Designing a minibinder against a DUF1285 domain-containing protein

The target was a DUF1285 domain-containing protein from Alphaproteobacteria, or possibly a single domain of it. Its site combined one face of a helix with neighbouring strands and loops, mixing hydrophobic side chains with charged and polar ones.

Target sequence: MTQNLEEFDIHIASDGRWFHQGGEIKRPAIIKLFASVLSRDENGRYWLTTPVEKGEVTVEDAPFIITGLNSIHDVGEENPRLEMVDNVDRDFILGSGHPIFFKKDEKQGQTPYLRLNDGLTAKITRPVYYQLMDMVTHNSKGEMGVWSADEFIVLHT

Starting binder, 85 residues: MLISKILAALRRNDKEALRKAFREMVKIFPPESEEEAEADLAILLEMREYLNDEDDEMDRILREEIDKLIEIYLRRIEAFRERRQ

Predicted complex (target, then binder):
Amino acid sequence: MTQNLEEFDIHIASDGRWFHQGGEIKRPAIIKLFASVLSRDENGRYWLTTPVEKGEVTVEDAPFIITGLNSIHDVGEENPRLEMVDNVDRDFILGSGHPIFFKKDEKQGQTPYLRLNDGLTAKITRPVYYQLMDMVTHNSKGEMGVWSADEFIVLHT
Amino acid sequence: MLISKILAALRRNDKEALRKAFREMVKIFPPESEEEAEADLAILLEMREYLNDEDDEMDRILREEIDKLIEIYLRRIEAFRERRQ
């Protein structure tokens, strides 16, 4: 069955808000439900897939936003696990499975992002990034970064 | 589109339109195999995990309709399995 993009008309703005036909979707339950079935294909296009319909959605920047950071330090562990929280209350441990990467912007410099699952990403908010910068140290190569789950995650300024 | 009807009903707080959209969904796209039914059920179960809130009646209706779909898909899976016996 061929599904038409115009039938969904869903857009995810750069600040993480979702819109349908230009109207903001404000119900958290709906955003979380759609987040659970959002995917990104090999061509960088985004899709919502339900049992009855598949339709493309447009994404301005990243589909998700990292809004929180928790430092979890288990007893006996030398380094913490840094837990990133997105705008739909999902948790991701910063590390090789969910690394940080940066995109250049001529006006704003480098903007940090977290890789999620299956090619999805989340934009890291300034408050969270400043929390990371408070934890900064340098590795043996002189690179600036943070430790999470026994991995050193390089950060750029 | 059924997703568009659901979203429009939610935006308007139109309880009857929301229930009607889900009833139409059940009739239009039945799975053709046990494997399809199981894949659809997995999606519904994932969606259900995010519908624990009881903030208002529209949220409650949405949860109820997803629960009805889950039960329908469980029965569809059972029917496919019985046909294989």

All structures and binding effects described here were computed, and none was measured. Each variant was made from the current lead, meaning the best design up to that point, and compared with it. Substitutions always refer to the binder, and target residues are identified as such.

The first variant was D40Y/E46A, both in helix 3, where D40 rested against target P51 and E46 against target S36. Predicted binding was essentially unchanged, so the starting design remained the current lead. Y40 still lay on target P51, while A46 had no lasting contact. Neither acid seemed essential, although opposing effects could have cancelled.

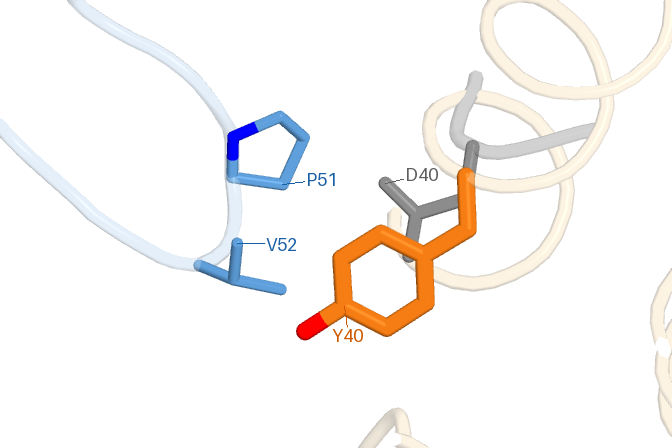
D40Y near target P51 and V52, with the old binder laid onto the new pose, the old side chain in gray, the new one in orange and target residues in blue. Here and below, any dashes link polar atoms that lie close in one sampled model; the discussion ignores those that don't recur across predictions.

Next came L62F/Y73R in helix 4. L62 only grazed target I30, and Y73 did the same with target P51. The pair left predicted binding about where it was and was not kept. F62 settled against target I30 and L33, R73 stayed at the fringe, and binder L10 gained a backbone hydrogen bond to target R27. The added contacts brought no net benefit, for reasons the model did not reveal.

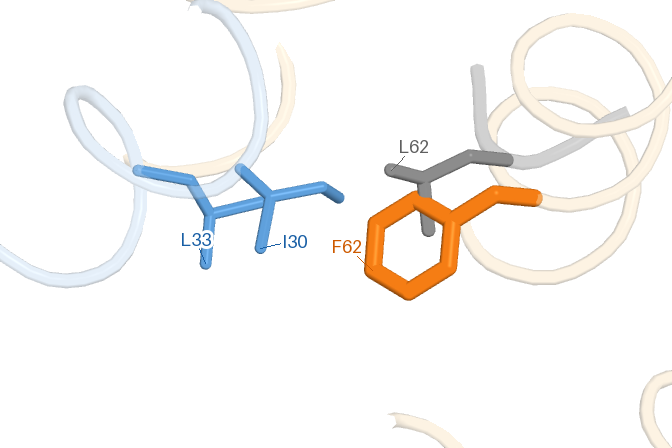
L62F beside target I30 and L33.

M1L/D59Q changed the N-terminal methionine, which lay against target E7, F8 and E53, and a helix 4 aspartate that formed a salt bridge with target R27. Predicted binding was reduced, and the variant was dropped. The binder could not be placed reliably on the target, so its new contacts were unknown. Branched leucine may have fitted less well than flexible methionine, or glutamine may have been a poor substitute beside the arginine, but both were guesses.

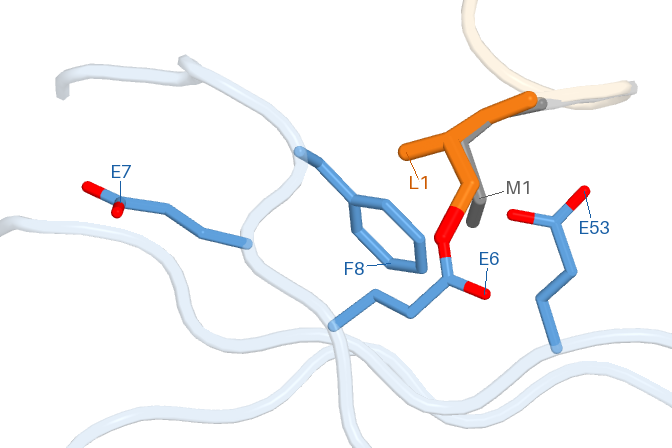
M1L with target E6, E7, F8 and E53.

Y50I replaced a helix 3 tyrosine that leaned on target K32. This improved predicted binding, and the variant became the current lead. I50 touched target L33 as well as K32, although binder R11 lost its hydrogen bond to target H20. A compact aliphatic side chain probably suited the surface formed by the leucine and the lysine's hydrocarbon stem better than a long phenol did.

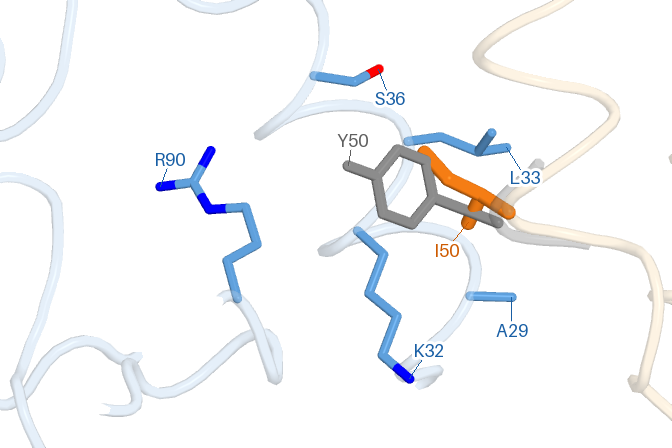
Y50I among target A29, K32, L33, S36 and R90.

In helix 1, L2I altered a residue that touched target V52 and made a backbone hydrogen bond to target E53. There was no appreciable change in predicted binding, and leucine stayed. I2 kept the hydrogen bond but lost the valine contact, suggesting that the main chain mattered more here than the exact shape of the side chain.

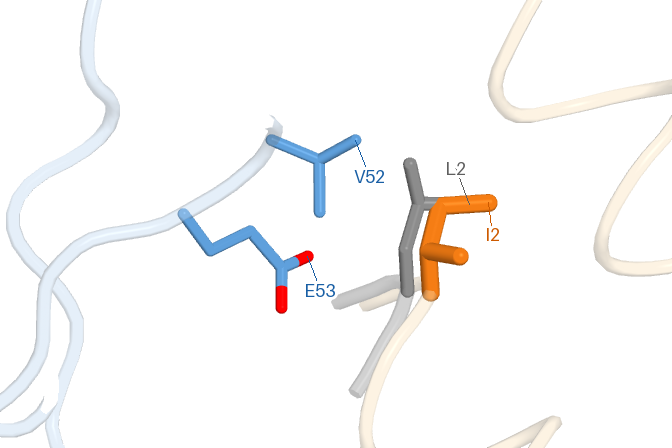
L2I next to target V52 and E53.

D56T fell in the loop before helix 4, where the aspartate formed a salt bridge with target R27. Predicted binding was sharply reduced, so D56 was retained. T56 hardly reached the arginine. Farther away, binder I43 lost contact with target P51 and binder F29 gained contact with target V52. The likeliest cause was the missing charge pair, which a short, neutral threonine could not supply.

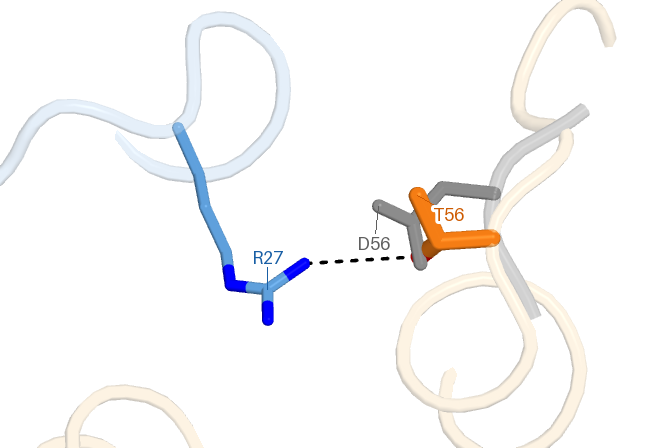
D56T and target R27.

F29Q/L44Y paired a loop phenylalanine, which had no stable target contact in the current lead, with a helix 3 leucine lying on target P51. With improved predicted binding, this variant took over as the current lead, carrying Y50I with it. Y44 remained on the proline, and Q29 brushed target P51 and V52. Binder R11 regained its hydrogen bond to target H20, while binder N13 and M58 lost contact with target R27, as did binder E54 with target A29. Aromatic rings often stack well on proline, and glutamine may have suited a largely exposed loop position, but neither substitution was tested alone.

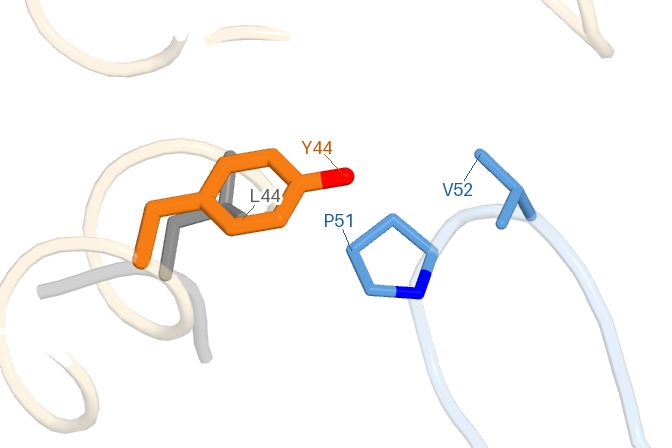
L44Y beside target P51 and V52.

Y44L/I50Y restored the starting residues at two positions, where Y44 had been touching target P51 and I50 target K32 and L33. The result was reduced predicted binding, and the current lead stood. L44 still met the proline, and Y50 reached target K32, S36 and R90 but not L33. Binder M47 and L51 picked up target V37 and A29, respectively. The outcome agreed with the earlier preference for isoleucine at position 50, though it left the share of position 44 unresolved. Touching more of the target had not made a better design.

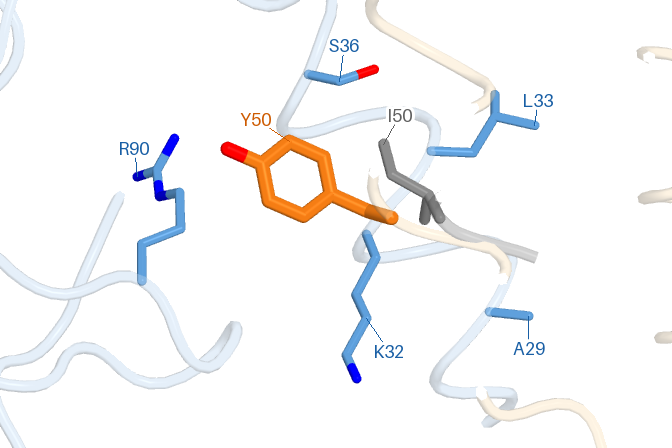
I50Y with target A29, K32, L33, S36 and R90.

A79E put an acid in helix 4, replacing an alanine that had no persistent contact with the target. Predicted binding stayed about the same, and the substitution was not carried forward. E79 made no lasting contact either, so the position was probably too remote to matter.

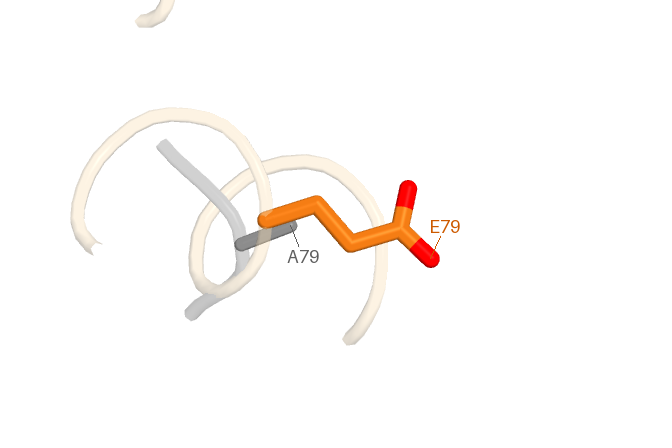
A79E, with no target residue near enough to be drawn.

In L51Y/D59E, the helix 3 leucine had rested on target L33, and the aspartate had been paired with target R27. A large reduction in predicted binding ruled this variant out. Y51 touched target A29 and L33, while E59 kept the salt bridge and also reached target A29. Binder N13 gained a hydrogen bond to target R27, and binder E46 met target S36. These contacts did not explain the loss. Two larger side chains converging on target A29 may have crowded that helix, but either could have been responsible alone.

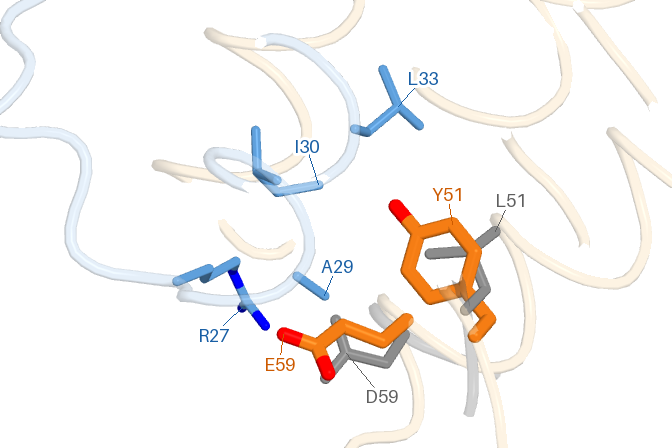
L51Y/D59E around target R27, A29, I30 and L33.

I3V trimmed a helix 1 residue that sat against target F8, F34 and E53 and made a backbone hydrogen bond to the last of these. Predicted binding was effectively unchanged, and I3 stayed. V3 kept everything except the contact with target F34, and binder S4 lost a hydrogen bond to the backbone of target E7. As at position 2, a similar side chain seemed acceptable while the backbone bond remained.

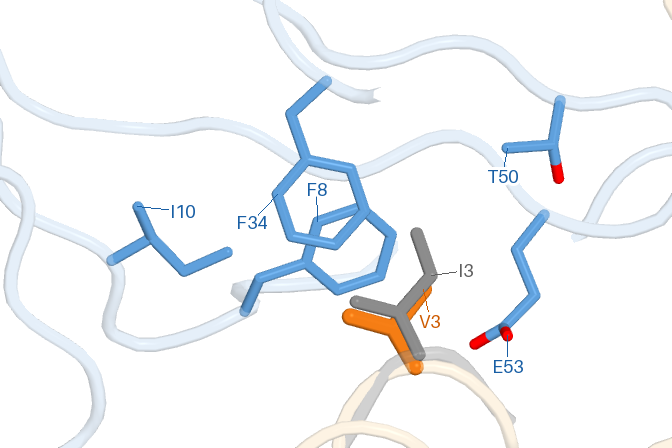
I3V among target F8, I10, F34, T50 and E53.

L7W/D40K changed a helix 1 leucine nestled against target H20, I25 and F34, along with the aspartate on target P51. This greatly reduced predicted binding, and neither substitution was kept. W7 added target I10 and I30 to the leucine's contacts, and K40 stayed on the proline. Binder L51 gained target A29, while binder S4 lost its bond to target E7. Tryptophan may have been too bulky for this hydrophobic patch, although the charge reversal at position 40 could also have contributed.

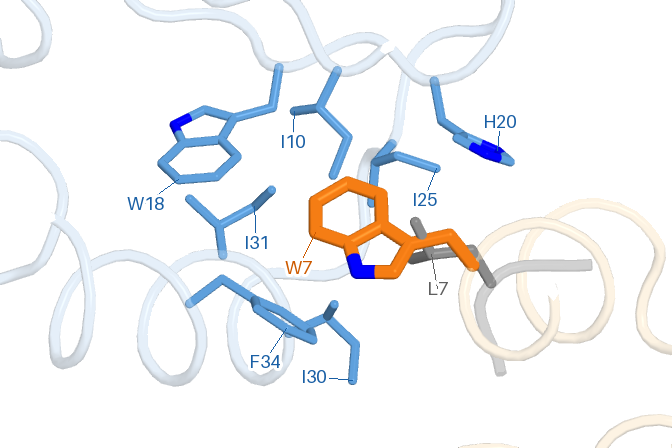
L7W with target I10, W18, H20, I25, I30, I31 and F34.

L7I/E46N changed the same leucine, on target H20, I25 and F34, together with a glutamate that by then only skimmed target S36. Predicted binding improved, making this the current lead. I7 held the old contacts and added target I10, while N46 remained marginal. Binder R11 moved its hydrogen bond from target H20 to the backbone of target G23, binder N13 and M58 re-engaged target R27, and binder S4 lost its bond to target E7. Isoleucine plausibly fitted the patch better without adding volume, but an effect of removing the charge at position 46 could not be excluded.

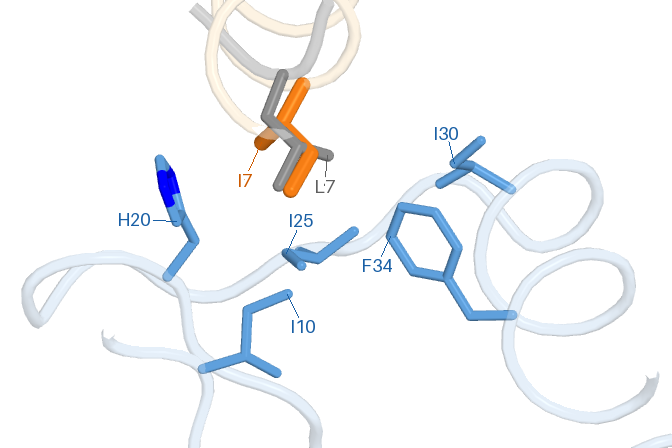
L7I with target I10, H20, I25, I30 and F34.

D59F put an aromatic ring in place of the helix 4 aspartate that paired with target R27. Predicted binding came out roughly unchanged, so D59 remained. F59 lay across target R27, A29 and I30. Binder M1 traded target E7 for G55, binder I3 gained target L48 and T50, and binder L10 and R11 lost their respective contacts with target R27 and G23. Nonpolar packing may have compensated for the salt bridge, especially with binder D56 still available to the arginine. A negative charge at position 59 therefore appeared replaceable.

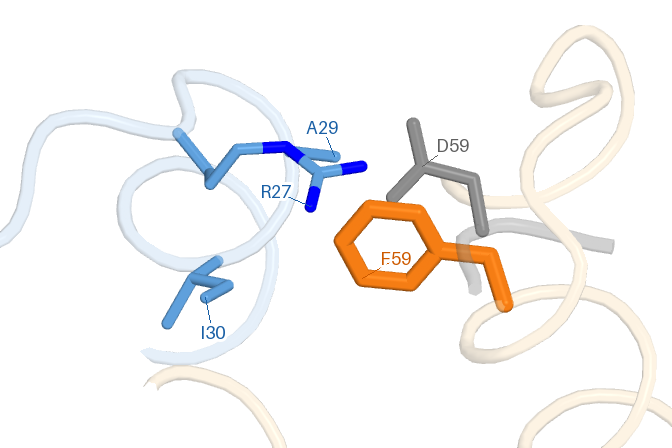
D59F beside target R27, A29 and I30.

L10A/M25F shortened a helix 1 leucine touching target R27 and I30, and enlarged a helix 2 methionine touching target V52. The combination made no real difference to predicted binding and was not adopted. A10 retained only target I30, whereas F25 covered target T50 and V52. Binder L2, I3 and I6 gained target V52, L48 and F34, respectively, while binder I50 and L51 came away from target L33. Gains on one side of the site may have balanced losses on the other.

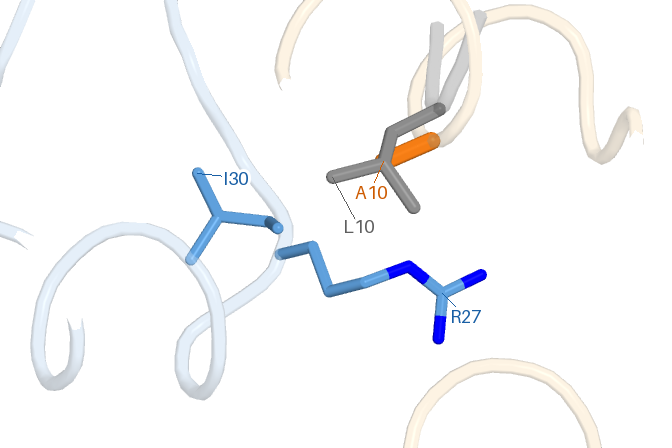
L10A near target R27 and I30.

The best design overall was the one produced by L7I/E46N. It carried L7I/F29Q/L44Y/E46N/Y50I relative to the start, its predicted binding was greatly improved over that design, and its interface was modelled with confidence.

Final binder: MLISKIIAALRRNDKEALRKAFREMVKIQPPESEEEAEADLAIYLNMREILNDEDDEMDRILREEIDKLIEIYLRRIEAFRERRQ

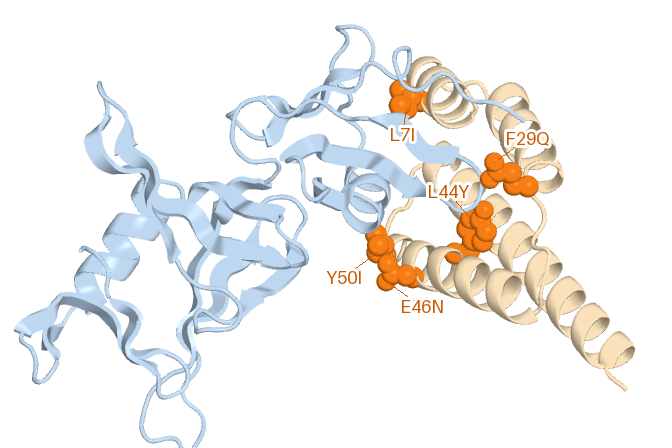
The whole final complex, with the target in pale blue, the binder in pale orange and side chains that differ from the start as orange spheres.

Taken together, the predictions favored medium-sized aliphatic side chains on the target's hydrophobic surface. Isoleucine at binder position 50, against target K32 and L33, had the clearest support, and binder M47, L51 and L62 also gathered around target L33. Isoleucine at position 7 met target I10, H20, I25 and F34, and tyrosine at position 44 joined binder D40 and I43 around target P51. Each of those two arrived with a neutral polar residue at the rim, N46 and Q29 respectively, so the credit was shared.

Among polar contacts, the predictions favored an aspartate at binder position 56 facing target R27, whereas position 59 accepted either aspartate or phenylalanine. Binder positions 2 and 3 held target E53 through backbone hydrogen bonds and tolerated conservative aliphatic swaps. The clearest thing to avoid was losing the D56 salt bridge. Large aromatics at positions 7 and 51 were also suspect, as were M1L, D40K, D59Q and D59E, though each of these reduced predicted binding only as part of a pair and was never tried alone.